# Side-chain changes in a minibinder against a HigA family antidote protein

Target, an addiction module antidote protein of the HigA family from Enterobacterales: MTKHMPPHPGRYISDEMKHLNISLRVLARALDVSPSTIGRVVEGSAAVTPRMAVRLANVIGNTPEMWLRLQEAHSLAQAKQEIDLTRLTRLFTPVQHPHHV

Starting design, a 93-residue minibinder: GEGEIVDVNEVGPFPALLRTRSYRSMLKRSLRFVVDGFNVSEEIAKEIASRALEALKRELKRKGIERLTLFDLQKRLLAHMRKLAKEHEAANA

The site joined two stretches of the target, His4 to His19 and Ala57 to Ala73. It offered nonpolar surface at Pro7, Tyr12, Met66 and Leu70, a loop from Gly61 to Thr63, and charged residues including Asp15, Glu16, Glu65 and Arg69. The binder met it with helices 1 and 3.

All structures and all shifts in binding were computed, and none was checked by experiment. Each mutant was built on and compared with the current lead, initially the starting design.

## p.Ala85Gly

Binder Ala85, in helix 3, had no stable contact with the target. With glycine there, computed binding went down, and the complex could not be modelled reliably. Glycine's flexibility may have destabilized the helix.

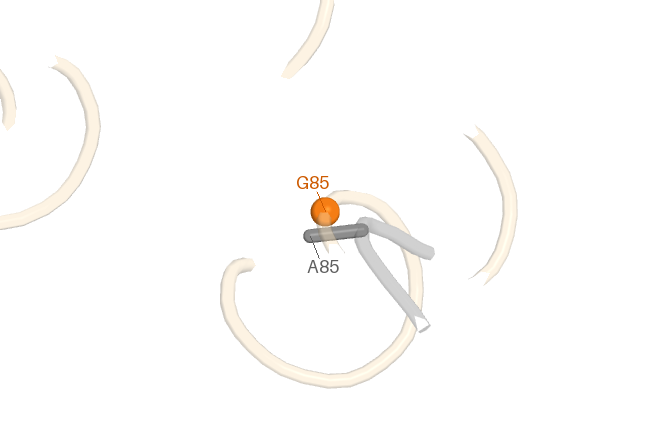
Close-up of p.Ala85Gly, with old side chains gray, new ones orange and target residues blue throughout, although none is near enough to appear here. The close-ups each come from a single predicted structure, whose polar contacts are dashed; the text goes by what most predictions agree on, which may be fewer bonds.

## p.Lys75Ser

Binder Lys75, in helix 3, grazed target Ala57, Asn58, Asn62 and Thr63. Predicted affinity fell with serine. No dependable binding geometry emerged, but serine's shorter reach and weaker helix preference could both have contributed.

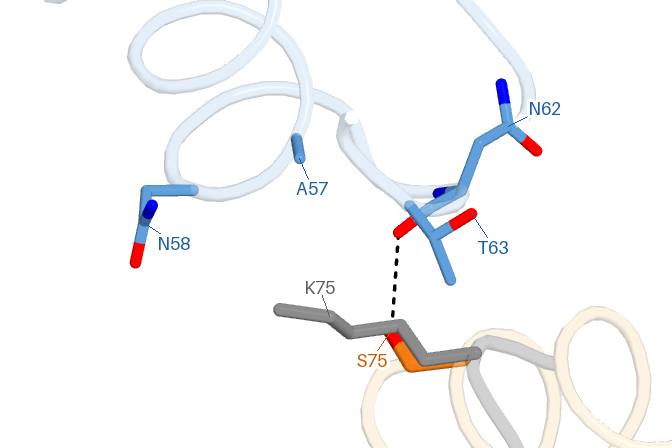
The p.Lys75Ser change beside target Ala57, Asn58, Asn62 and Thr63.

## p.Lys75Met

The same lightly engaged lysine became methionine, which is long but uncharged. This mutant was inferior by the score, and its placement was uncertain. Length alone seemed insufficient, suggesting a role for lysine's charged tip.

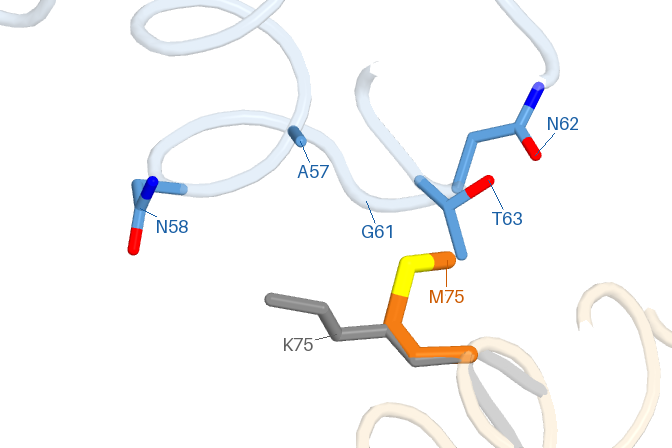
The p.Lys75Met mutant laid onto the earlier pose, with target Ala57, Asn58, Gly61, Asn62 and Thr63.

## p.Arg32Tyr and p.Glu89Asp

Binder Arg32, in helix 1, lay against target Tyr12, while Glu89, in helix 3, formed a salt bridge with target Arg69. Computed binding went down sharply, leaving no trustworthy pose. A rigid ring may have fitted poorly beside Tyr12, or the shorter aspartate may have fallen short of Arg69. The effects were not separated.

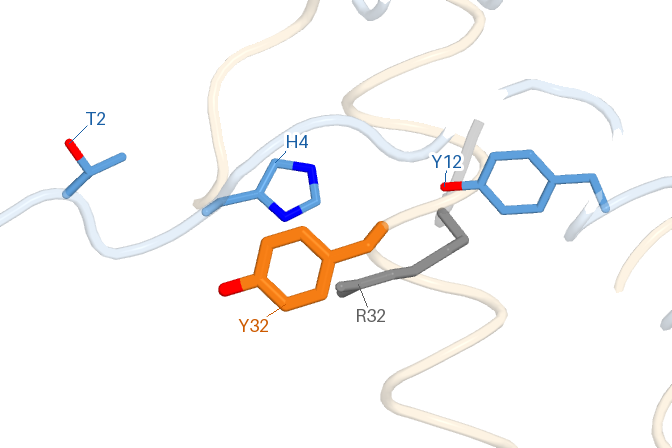
The p.Arg32Tyr change with target Thr2, His4 and Tyr12.

## p.Arg32Val and p.Asp36Ser

Both binder residues rested on target Tyr12 from helix 1. Asp36 also hydrogen-bonded to it and touched target Pro7. Predicted affinity fell steeply, and the binder could not be placed with confidence. The two smaller side chains probably covered less of the tyrosine.

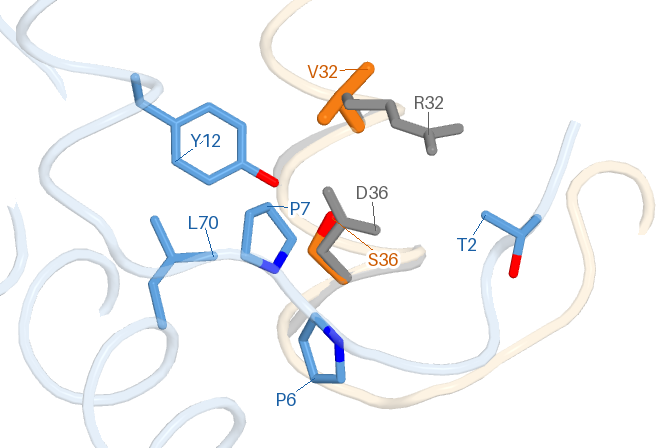
The p.Arg32Val and p.Asp36Ser mutant laid onto the earlier pose, with target Thr2, Pro6, Pro7, Tyr12 and Leu70.

## p.Leu78Met

Binder Leu78, in helix 3, sat against target Asn62. The methionine mutant was superior by the score and became the current lead.

Met78 kept that contact and also reached target Met66, probably because its longer, unbranched chain could bend toward this nonpolar surface. Elsewhere, binder Arg32 gained a salt bridge with target Asp15, and binder Gln74 a hydrogen bond to the Asn62 backbone.

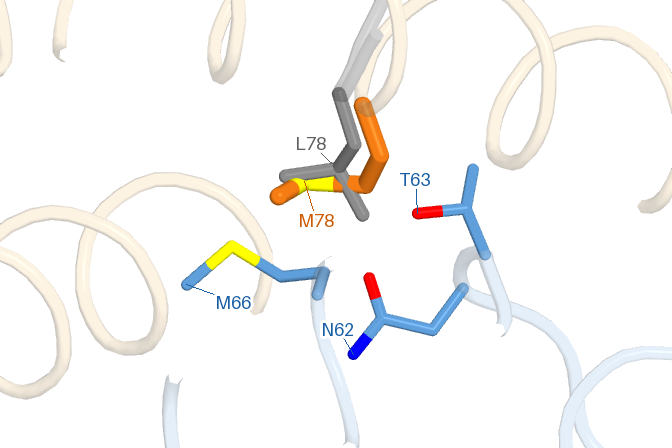
The p.Leu78Met change with target Asn62, Thr63 and Met66.

## p.Phe38Ile and p.Glu89Gly

Binder Phe38, in helix 1, covered target Met66 and Arg69, and binder Glu89 paired with the same arginine. Computed binding went down by a wide margin, with no reliable complex. Removing both an aromatic face and a countercharge plausibly left Arg69 poorly held, although neither change could be blamed alone.

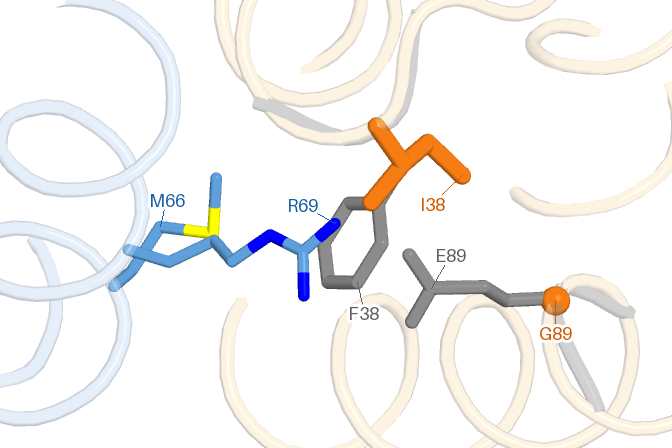
The p.Phe38Ile and p.Glu89Gly mutant laid onto the earlier pose, with target Met66 and Arg69.

## p.Gln74Glu

Binder Gln74, in helix 3, hydrogen-bonded to the backbone of target Asn62. Predicted affinity fell greatly with glutamate, and the binding mode was unresolved. Because the two side chains are nearly identical in shape, the likely cost was a negative charge pressed against the target loop.

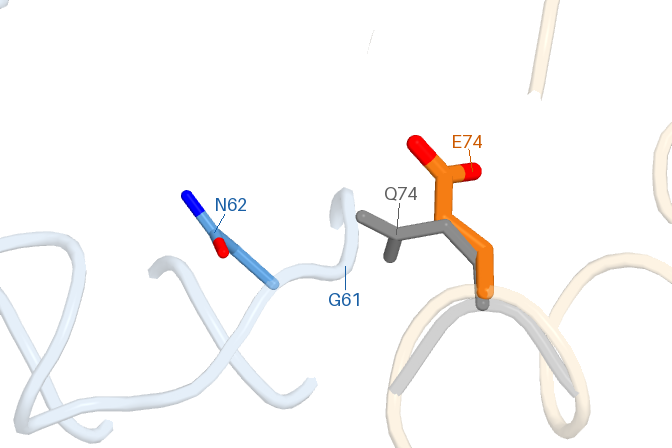
The p.Gln74Glu mutant laid onto the earlier pose, with target Gly61 and Asn62.

## p.Val35Ala

Binder Val35, in helix 1, only brushed target His4. The alanine mutant was inferior by the score. Ala35 made no persistent target contact, but so small a loss did not clearly explain the result.

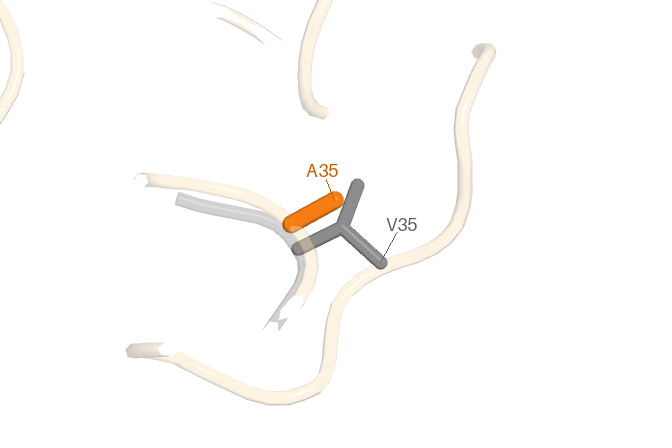
The p.Val35Ala change, with no target residue close enough to draw.

## p.Asp36Met

In the current lead, binder Asp36 hydrogen-bonded to target His4 and Tyr12 and lay against Pro7 and Tyr12. Computed binding went down with methionine.

Met36 preserved the packing but lost the hydrogen bonds, and binder Gln74 settled against target Asn62. Position 36 therefore appeared to need a hydrogen-bond acceptor as well as bulk.

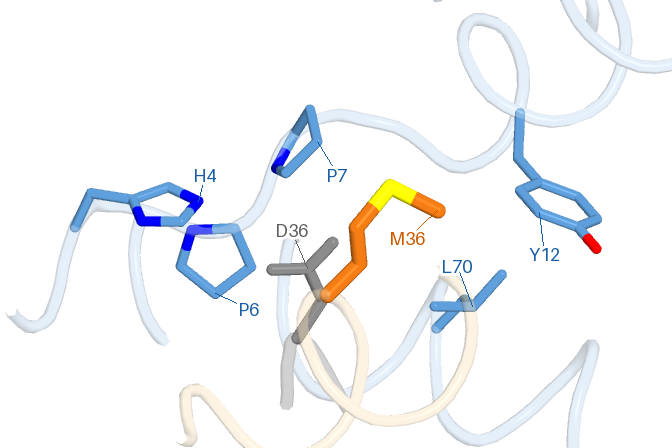
The p.Asp36Met change with target His4, Pro6, Pro7, Tyr12 and Leu70.

## p.Glu89His

Histidine replaced binder Glu89, the salt-bridge partner of target Arg69. Predicted affinity fell. His89 hardly reached the arginine, and this single change suggested that the charge pair itself was valuable.

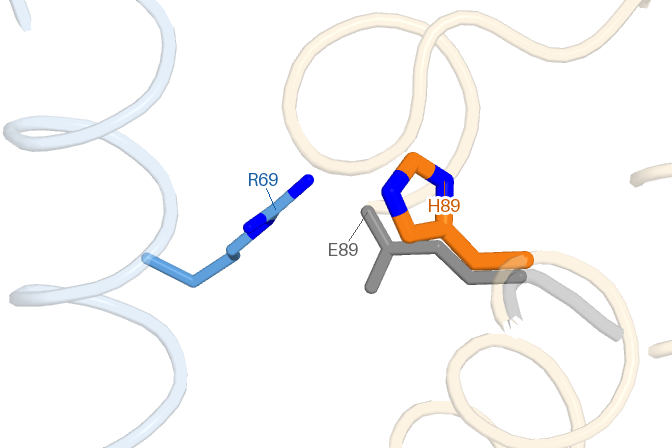
The p.Glu89His change beside target Arg69.

## p.Gln74Asn and p.Arg82Leu

Binder Gln74 bonded to the backbone of target Asn62, and Arg82, also in helix 3, leaned on target Glu65 and Met66. Computed binding was essentially unchanged, so neither change was kept.

Asn74 retained the hydrogen bond, Leu82 touched only Glu65, and binder Arg32 lost its salt bridge with target Asp15. Both shorter residues seemed tolerated, although opposing effects could have cancelled.

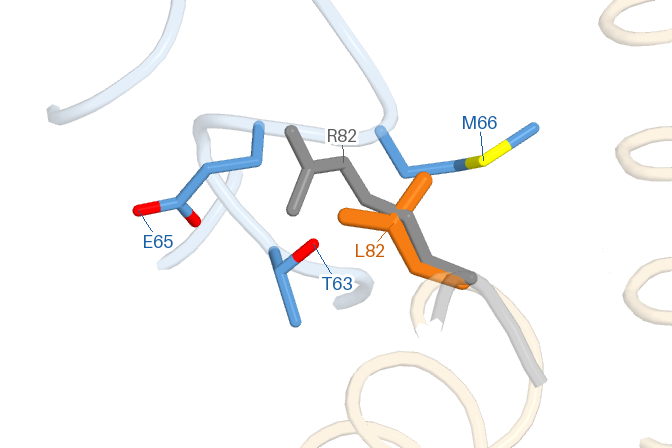
The p.Arg82Leu change with target Thr63, Glu65 and Met66.

## p.Phe33Lys and p.Phe71Leu

Binder Phe33, in helix 1, nestled among target Tyr12, Asn62, Met66 and Leu70. Binder Phe71, in helix 3, lay over target Val59, Ile60 and Gly61. The mutant was far inferior by the score and had no well-defined pose. Burying lysine in a largely nonpolar patch was probably costly, and losing the ring at position 71 may have added to the penalty.

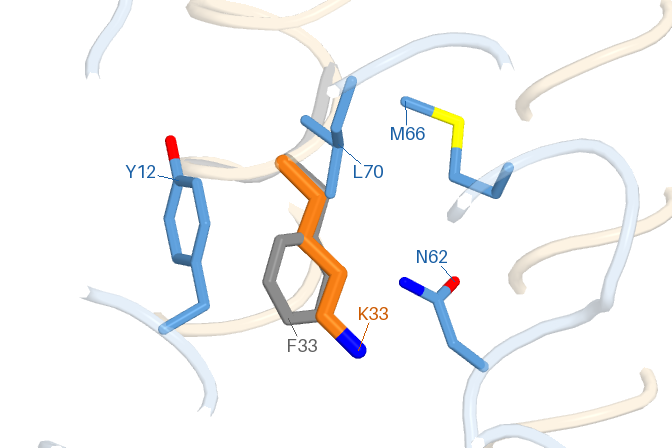
The p.Phe33Lys change laid onto the earlier pose, with target Tyr12, Asn62, Met66 and Leu70.

## p.Arg82Phe

Binder Arg82, lying on target Glu65 and Met66, became phenylalanine. Predicted affinity rose, and this mutant became the current lead.

Phe82 kept both neighbours and added target Arg69. Its broad ring probably covered this surface better than leucine had, while removing a positive charge from the vicinity of Arg69. The gain came even though binder Lys86 now sat near that like-charged residue.

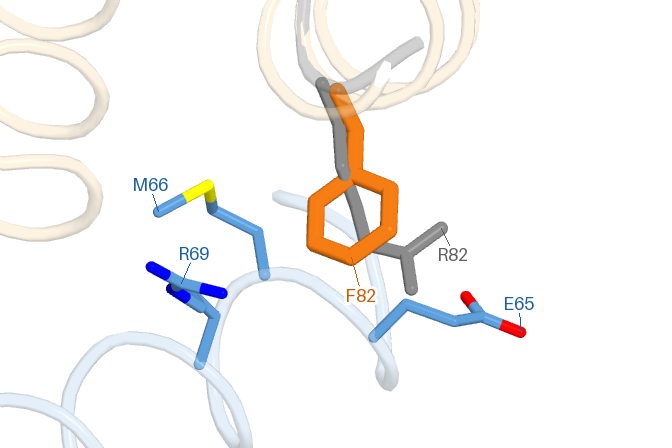
The p.Arg82Phe change with target Glu65, Met66 and Arg69.

## p.Asn39Gly and p.Gln74Gly

Binder Asn39, in the loop after helix 1, had no lasting target contact, whereas Gln74 hydrogen-bonded to the backbone of target Asn62. Computed binding went up, and both glycines were carried into the current lead.

Neither glycine made a stable target contact, and binder Met78 lost its contact with Asn62, so the contacts did not explain the gain. Glycine might have eased the loop's turn or relieved crowding at position 74. Either way, the hydrogen bond appeared dispensable.

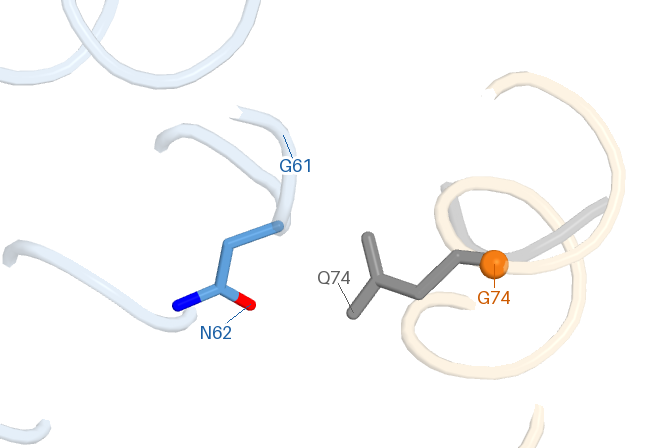
The p.Gln74Gly change with target Gly61 and Asn62.

## p.Phe71Arg

Arginine replaced the binder ring that covered target Val59, Ile60 and Gly61. Predicted affinity fell sharply. Arg71 found no steady partner, although binder Val35 gained a backbone hydrogen bond with target His4. A strongly hydrated, charged group was probably a poor match for this uncharged surface.

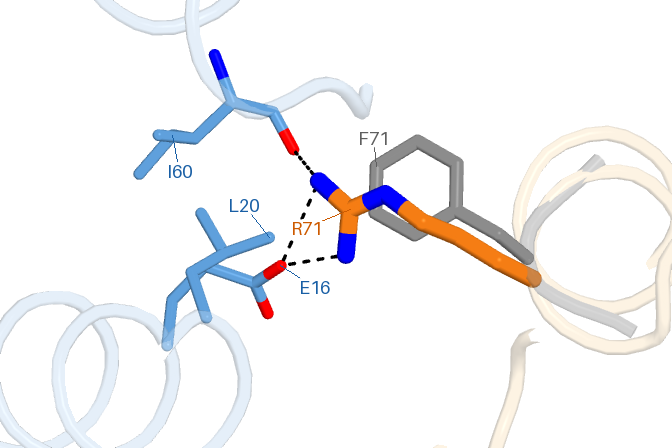
The p.Phe71Arg change, with the old binder laid onto the new pose beside target Glu16, Leu20 and Ile60.

## p.Phe71Lys

Binder Phe71, on the same Val59 to Gly61 stretch of the target, next became lysine. The mutant was inferior by the score. Lys71 did not engage the target consistently, suggesting that a flexible, charged chain could not stand in for the flat ring.

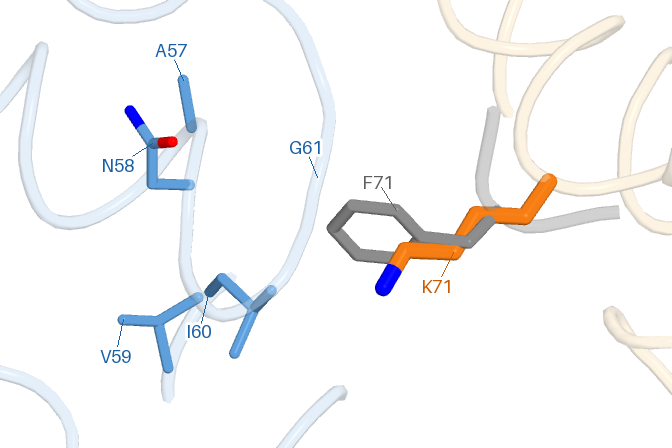
The p.Phe71Lys change with target Ala57, Asn58, Val59, Ile60 and Gly61.

## p.Phe33Leu

Binder Phe33 contacted target Tyr12, Asn62, Met66 and Leu70. Computed binding stayed about level with leucine, and the current lead kept phenylalanine.

Leu33 held all those contacts except Asn62, which binder Met78 picked up. Binder Arg29 also met target His19, and binder Lys75 met target Gly61. This patch seemed to need hydrophobic bulk, though not necessarily a ring.

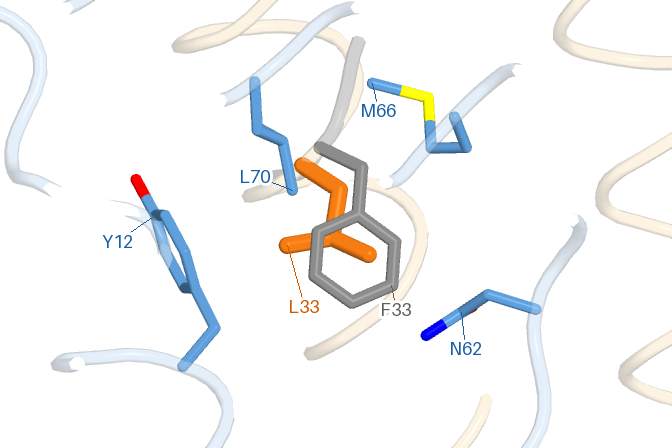
The p.Phe33Leu change with target Tyr12, Asn62, Met66 and Leu70.

## p.Phe71Tyr

This change added a hydroxyl to the binder ring resting on target Val59, Ile60 and Gly61. Predicted affinity fell by a large margin.

Tyr71 only skimmed target Glu16, Ile60 and Gly61. Binder Phe33, Phe38 and Met78 lost contact with target Asn62, Met66 and Thr63, respectively, while binder Glu2 reached target His19 and binder Arg32 gained a backbone hydrogen bond with target Tyr12. The hydroxyl may have been hard to accommodate, shifting the binder and loosening its central packing.

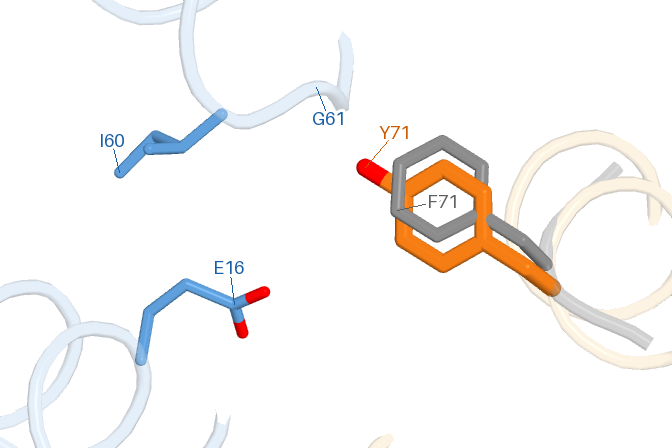
The p.Phe71Tyr change, with the old binder laid onto the new pose beside target Glu16, Ile60 and Gly61.

## Final design and target preferences

The best design combined p.Asn39Gly, p.Gln74Gly, p.Leu78Met and p.Arg82Phe. It was far superior to the start by the score, and its interface was predicted with confidence.

Final sequence: GEGEIVDVNEVGPFPALLRTRSYRSMLKRSLRFVVDGFGVSEEIAKEIASRALEALKRELKRKGIERLTLFDLGKRLMAHMFKLAKEHEAANA

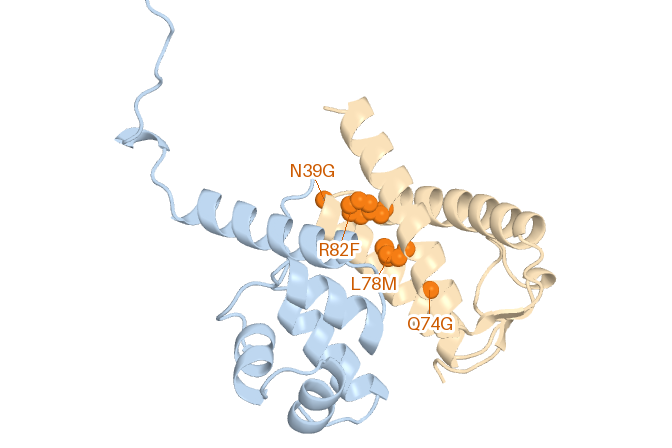
The final complex, with the target pale blue, the binder pale orange and side chains that differ from the start as orange spheres.

The predictions favored hydrophobic cover around target Met66, supplied by phenylalanine or leucine at binder position 33, flexible methionine at 78, and phenylalanine at 38 and 82. At binder position 71, they favored phenylalanine over target Val59 to Gly61.

Around this core, they favored a hydrogen-bond acceptor at binder position 36 for target Tyr12, glutamate at 89 for target Arg69, and lysine at 75. Binder Arg29 and Arg32 paired with target Glu16 and Asp15, respectively, although Arg29 was never varied, and Arg32 and Phe38 were changed only in double mutants. Glycines at binder positions 39 and 74 were favored as a pair.

The predictions argued against a positive charge or hydroxyl at binder position 71, glutamate at 74, smaller residues at 35 and 85, and probably a buried charge at 33.